User: The target is the Stress-response A/B barrel domain-containing protein from Bacillales.

Target sequence: MIQRTVLVKFAETTTEEQLQEVVTRFKALESHLKGIVDLQAGLNFAEKSKEYQVVLMVRFENRAALDAYVENAEHQAVAAYIRENGRVDSIGVDIEI

Starting nanobody, numbered sequentially along the chain: EVQVVESGGGLVQPGGSLRLSCAASGFTLSDGRTALGWYRQAPGNQHERVAIIYSDGSAFYPDSVKGRFTISRDNAKNTGYLQMNSLKSEDTAVYYCAALRTTPKPETYWGQGTQVTVSS

Here is the predicted structure of the unmutated complex.
Amino acid sequence: MIQRTVLVKFAETTTEEQLQEVVTRFKALESHLKGIVDLQAGLNFAEKSKEYQVVLMVRFENRAALDAYVENAEHQAVAAYIRENGRVDSIGVDIEI
Amino acid sequence: EVQVVESGGGLVQPGGSLRLSCAASGFTLSDGRTALGWYRQAPGNQHERVAIIYSDGSAFYPDSVKGRFTISRDNAKNTGYLQMNSLKSEDTAVYYCAALRTTPKPETYWGQGTQVTVSS
Repeated sequence: MIQRTVLVKFAETTTEEQLQEVVTRFKALESHLKGIVDLQAGLNFAEKSKEYQVVLMVRFENRAALDAYVENAEHQAVAAYIRENGRVDSIGVDIEI
Repeated sequence: EVQVVESGGGLVQPGGSLRLSCAASGFTLSDGRTALGWYRQAPGNQHERVAIIYSDGSAFYPDSVKGRFTISRDNAKNTGYLQMNSLKSEDTAVYYCAALRTTPKPETYWGQGTQVTVSS
């Protein structure tokens, strides 16, 4: 299985409503895309890293499922929404588990 | 309490049309915090999402229904819709409405389902 974790930093002008919409769009992928074992998305409340306001954690059955997720149009639309709504930076890591 | 209830399912011939309704209660569809989705499940299969509409009105469809199905909402009636045209036998399934909300925490609220049967 593959675990992907992404932290996204947004501009200070990005509203809480916009951050919540990002969470909604990530969660909508769980019940839609094949090969997702589980998906969690939420707002980061950790003090030392709170500048990265949105966290996505998704586990895939295998590499083929990850590759399909990367190419998926709705996942790409979530990424576009993030860019249009004040993305400053993101950190992504993938591990095999 | 947050609820959604589907209606409008039934038996229809191939090539026919149906419109499903999703009545919301306990929240307002236009509250800026709700995505509305339509899902279907045929026997022996997992759920397949066939439409979603986000708070900004953007909508997404899988290729299997794109161009045939249209999701919408009527804020005055607090009701979502799925217009299904050019129905095929492979569209036979139980159809579920779902409200995706993140406040106070991410949750999905499912309806009871409505049967759609496409058969000659």

Advisor: Every structure and effect described here is predicted, and none comes from a measurement.

User: What happens with G to K at position 32 and L to F at position 100 of the nanobody?

Advisor: Predicted affinity decreases, so the start remains the parent sequence. Binder G32 in CDR1 originally grazes target E17, and L100 in CDR3 rests against target A28. The variant cannot be placed reliably, so its contacts offer no explanation.

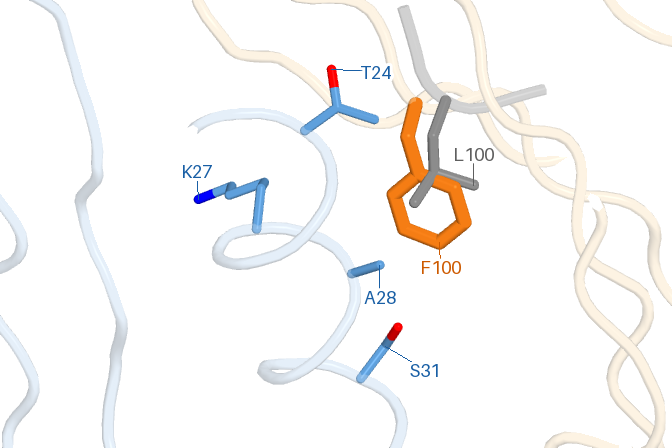
L to F at position 100, with the old side chain gray, the new one orange, and target T24, K27, A28 and S31 blue. These views use one predicted model apiece and draw its polar contacts as dashes; a bond that most other predictions lack is treated as absent in the text.

User: What about T to Y at position 102 and P to A at position 106?

Advisor: This variant ranks better and becomes the parent sequence. In CDR3, Y102 gives up threonine's hydrogen bond to target Q20 and contact with T24, lying instead against Q20, V23 and L43. A106 touches target K27 as proline did, while binder L100 gains contacts with target T24 and K27. The loop may settle more snugly, though either mutation could be responsible.

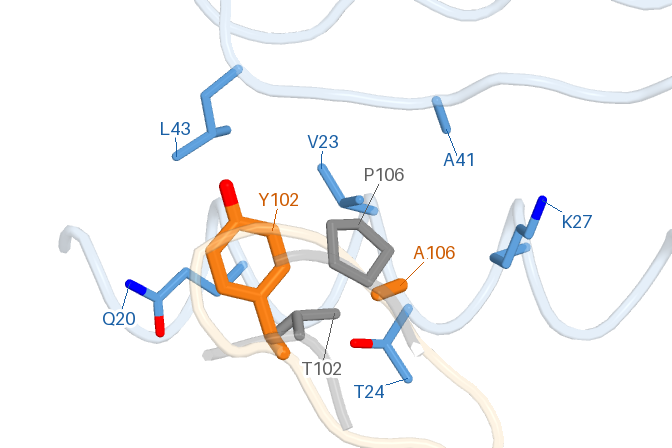
T to Y at position 102 and P to A at position 106, with target Q20, V23, K27 and L43.

User: And L to T at position 100 with Y to T at position 102?

Advisor: Predicted binding is improved, and both threonines join A106 in the parent sequence. T100 keeps only target K27 among leucine's partners, and T102 meets target V23 and T24. Binder R33 now touches target Q20, and binder H47 forms a backbone hydrogen bond to target K34. However, binder Y39 and Y54 lose their hydrogen bonds to target S31 and E74. These mixed changes do not clearly explain the gain.

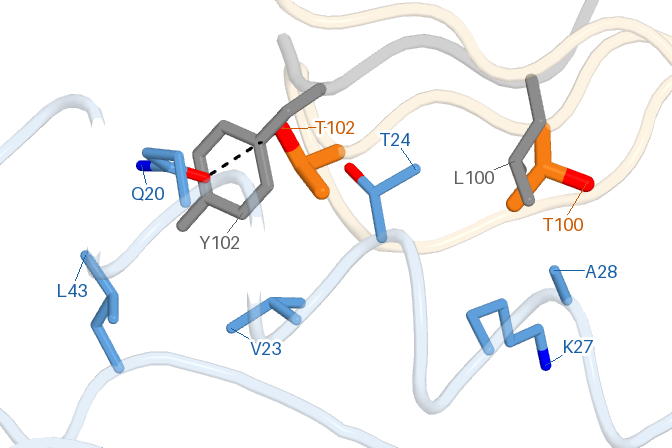
L to T at position 100 and Y to T at position 102, with target V23, T24, K27 and A28.

User: How do S to D at position 55 and F to L at position 60 fare?

Advisor: Predicted affinity decreases sharply, with no dependable binding geometry. In the parent's CDR2, S55 hydrogen-bonds to target E21 and F60 lies against target E74. Aspartate may repel E21, and leucine may poorly replace the flat ring.

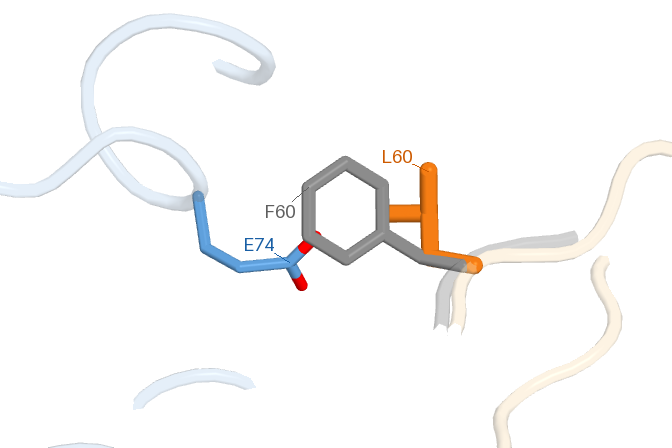
F to L at position 60, overlaid on the parent's pose beside target E74.

User: What follows from R to I at position 33 and Y to F at position 54?

Advisor: The variant ranks far worse, and its placement is uncertain. In the parent, R33 contacts target Q20 and Y54 contacts target R25. The mutations introduce a branched hydrophobic side chain and remove a hydroxyl, but this pair alone cannot separate their effects.

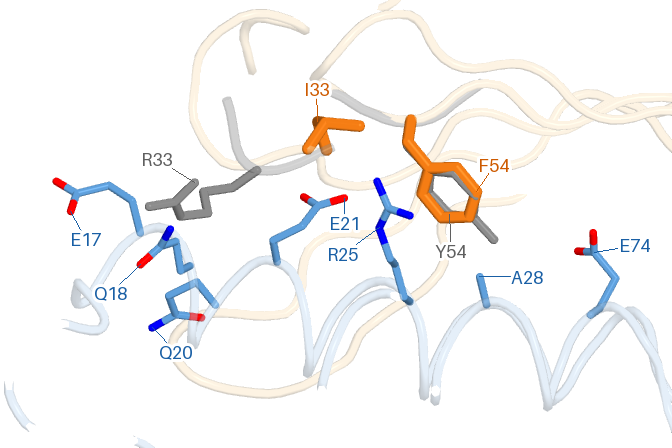
R to I at position 33 and Y to F at position 54, overlaid on the parent's pose near target Q20 and R25.

User: What about D to N at position 56 and A to P at position 106?

Advisor: Predicted binding is greatly reduced, and no credible complex emerges. Neutral asparagine cannot keep the salt bridge from binder D56 to target R25. Proline may also constrain the loop where A106 meets target K27.

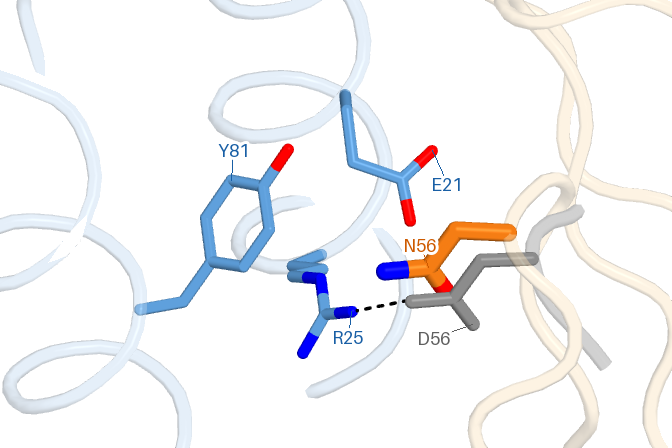
D to N at position 56, with target E21, R25 and Y81.

User: And T to D at position 100 with T to S at position 102?

Advisor: This is expected to be a much weaker binder, and its pose is unresolved. Aspartate might seem suited to target K27, which T100 touches, but burying a charge can be costly. Serine lacks the methyl group that may help T102 fit against target V23 and T24.

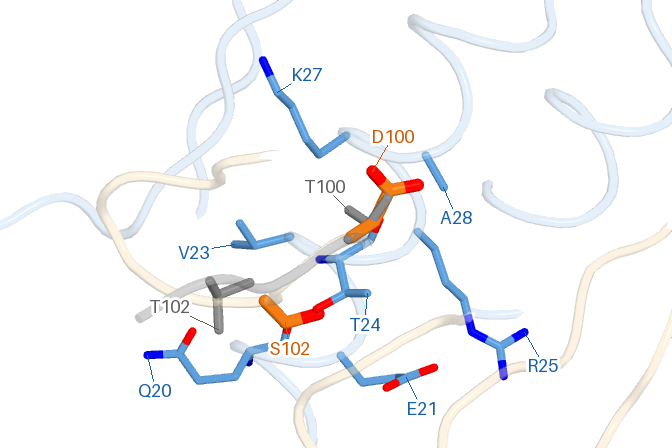
T to D at position 100 and T to S at position 102, overlaid on the parent's pose near target V23, T24 and K27.

User: What do R to K at position 33 and A to L at position 35 do?

Advisor: Their predicted effect is strongly negative, leaving no trustworthy structure. Lysine keeps the charge but may not reproduce R33's fit against target Q20. Binder A35 only brushes target T24, and leucine might crowd that spot.

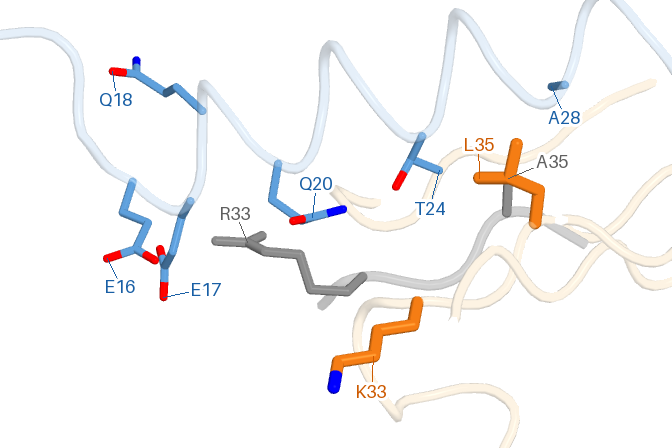
R to K at position 33 and A to L at position 35, with target E17, Q20 and T24.

User: How about G to P at position 32 and T to D at position 102?

Advisor: Predicted affinity decreases steeply, and the new contacts cannot be assigned. Binder G32 scarcely reaches target E21, but proline could distort CDR1. Aspartate would put a charge where T102 meets target T24 and the hydrophobic V23.

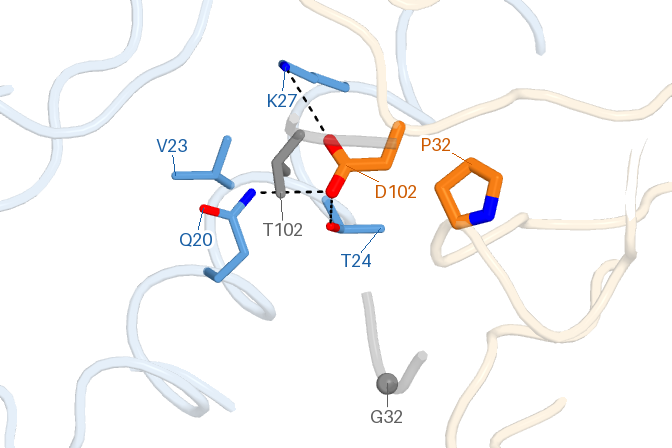
G to P at position 32 and T to D at position 102, with target Q20, V23 and T24.

User: And F to Q at position 60 with E to L at position 107?

Advisor: The pair ranks far worse, without a settled pose. Glutamine removes the ring that lies against target E74. Binder E107 makes only glancing contact with target K27, though leucine could forfeit a longer-range charge attraction.

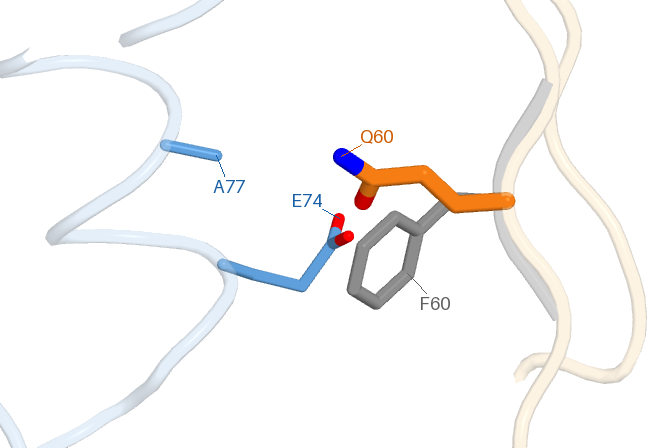
F to Q at position 60, overlaid on the parent's pose beside target E74 and A77.

User: What happens with Y to D at position 54 and F to L at position 60?

Advisor: A much weaker binder is expected, with no reliable orientation. The CDR2 rings that meet target R25 and E74 are both gone. Any attraction between aspartate and R25 apparently fails to compensate.

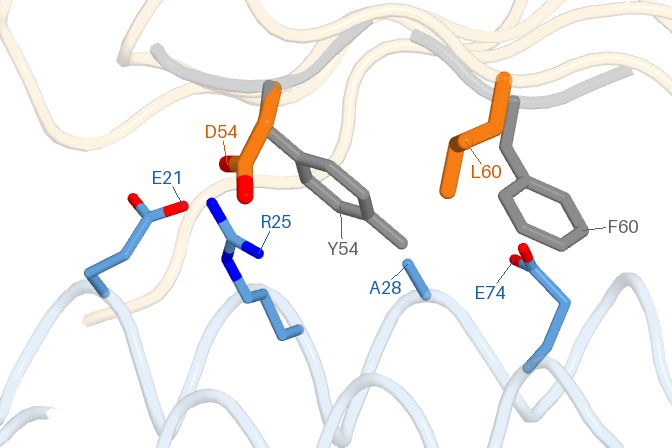
Y to D at position 54 and F to L at position 60, overlaid on the parent's pose near target R25 and E74.

User: What about T to W at position 100 and E to W at position 107?

Advisor: Predicted binding is severely reduced, and the arrangement of the complex is unclear. Binder T100 touches target K27 and E107 skims it. Two bulky indole rings may not fit around that lysine.

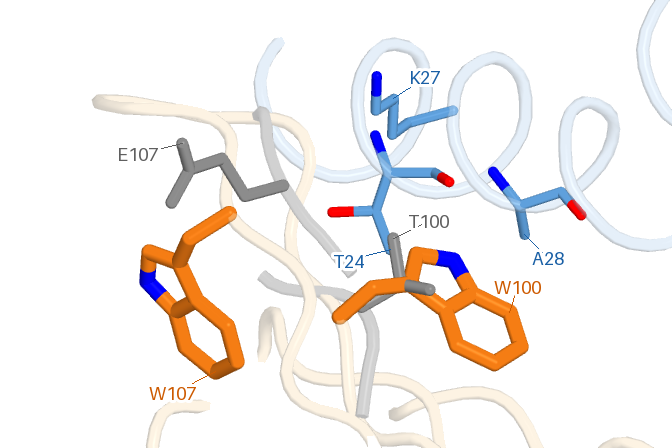
T to W at position 100 and E to W at position 107, overlaid on the parent's pose near target T24, K27 and A28.

User: And T to Y at position 100 with A to Y at position 106?

Advisor: The predicted effect is strongly negative. Y100 contacts target A28 in place of K27, Y106 reaches target V23 as well as K27, and binder Y54 gains target A28 and a hydrogen bond to E74. Yet binder H47, T102 and W110 lose their contacts with target K34, V23 and S31, respectively. The added bulk may shift the nanobody out of position.

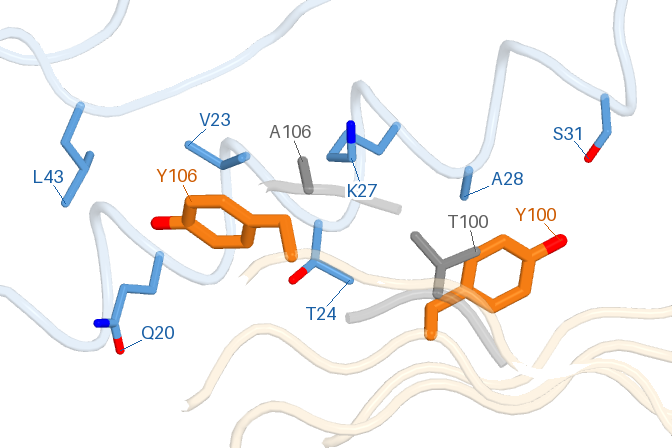
T to Y at position 100 and A to Y at position 106, with target V23, K27 and A28.

User: How do T to W at position 100 and T to A at position 102 compare?

Advisor: They rank far worse than the parent sequence. W100 touches target A28 as well as K27, binder Y54 also reaches A28, and binder Y39 regains its hydrogen bond to target S31. But A102 only grazes target Q20 and T24. Losing threonine's fit against V23 and T24, or accommodating tryptophan, may outweigh the gains.

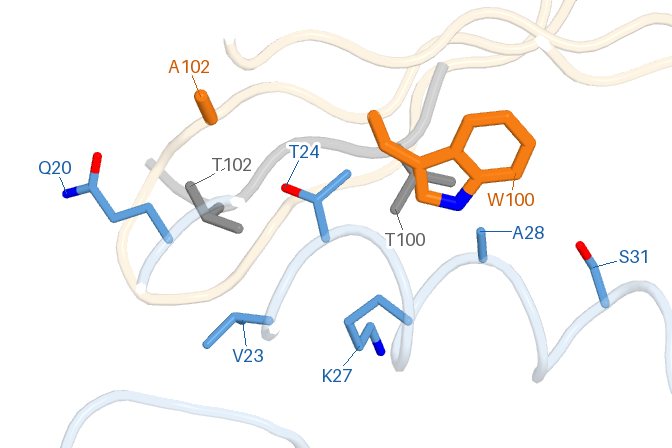
T to W at position 100 and T to A at position 102, with target V23, T24, K27 and A28.

User: What about G to Y at position 32 and F to H at position 60?

Advisor: Predicted affinity decreases. Y32 rests against target E17, whereas glycine only skimmed E21. H60 keeps the contact with target E74 and adds a hydrogen bond to it. These contacts do not account for the decline.

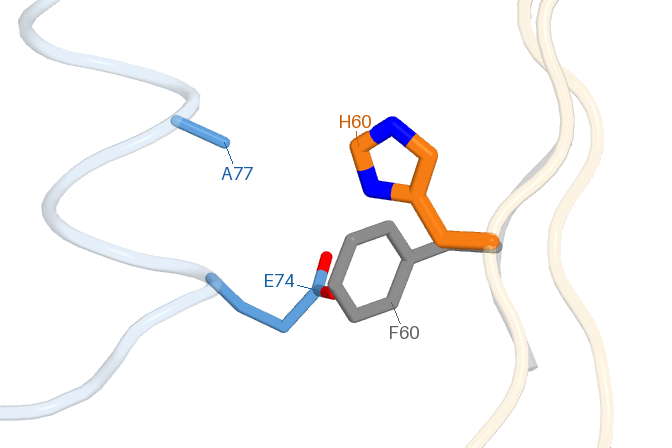
F to H at position 60, with target E74 and A77.

User: And R to Y at position 33 with Y to F at position 54?

Advisor: Predicted affinity increases, and both mutations enter the parent sequence. Y33 keeps the contact with target Q20 and adds a backbone hydrogen bond to T24. F54 still meets target R25 and also reaches A28, a small nonpolar partner suited to its ring. The earlier variant with I33 and F54 differs only at position 33, so tyrosine is much preferred to isoleucine there. F54's own contribution is not isolated.

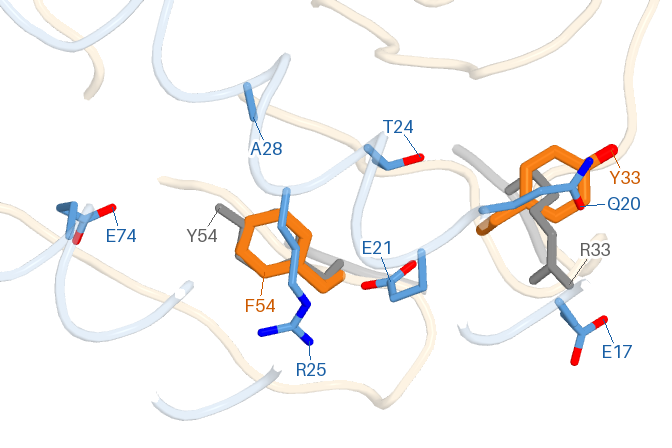
R to Y at position 33 and Y to F at position 54, with target Q20, T24, R25 and A28.

User: What do T to Q at position 100 and T to L at position 102 do?

Advisor: Predicted binding is greatly reduced. Q100 retains target K27 and L102 retains target Q20 and V23, but both lose T24. Binder R49 gains a hydrogen bond to the backbone of target A28, while binder W110 leaves target S31 and binder D56 approaches the like-charged target E21. The longer side chains may displace the interface.

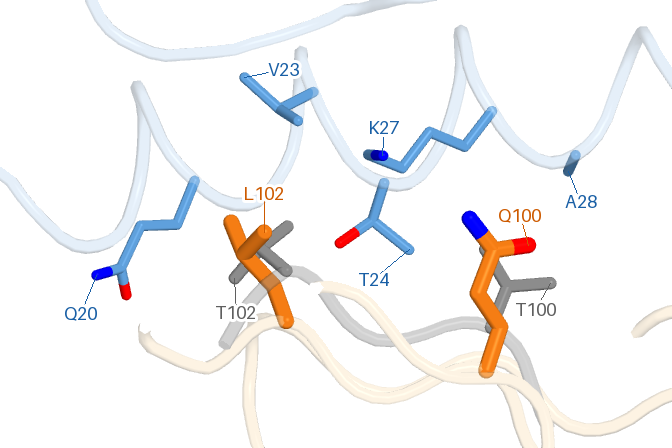
T to Q at position 100 and T to L at position 102, with target Q20, V23, T24 and K27.

User: Which design ranks best overall, and what does this target want?

Advisor: The variant carrying Y33, F54, T100 and A106 ranks best, far better than the start, and its interface is predicted with confidence.

Final sequence: EVQVVESGGGLVQPGGSLRLSCAASGFTLSDGYTALGWYRQAPGNQHERVAIIFSDGSAFYPDSVKGRFTISRDNAKNTGYLQMNSLKSEDTAVYYCAATRTTPKAETYWGQGTQVTVSS

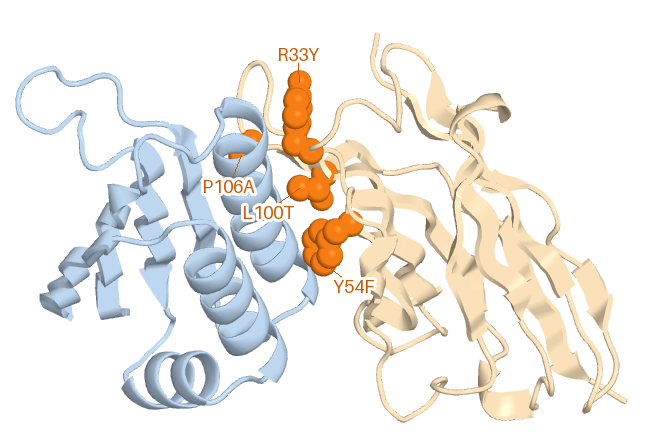
The whole final complex, with the target pale blue, the binder pale orange, and side chains that differ from the start as orange spheres.

The predictions favor compact CDR3 side chains against this helical surface: T100 on target T24 and K27, T102 on Q20, V23 and T24, and A106 on K27. They favor aromatic rings in the other loops, with Y33 on target Q20, F54 on R25 and A28, and F60 on E74 and A77.

Polar CDR2 residues complement the target's charges: S55 hydrogen-bonds to target E21, while D56 forms a salt bridge and S58 a hydrogen bond with target R25. In the framework, Y39 and W110 meet target S31, and R49 touches target H32 and pairs with E74.

Since mutations come in pairs, most single-position preferences are inferences. The predictions argue against bulky or acidic replacements for T100, shrinking or charging T102, replacing F60, adding negative charge beside target E21, and removing it beside target R25.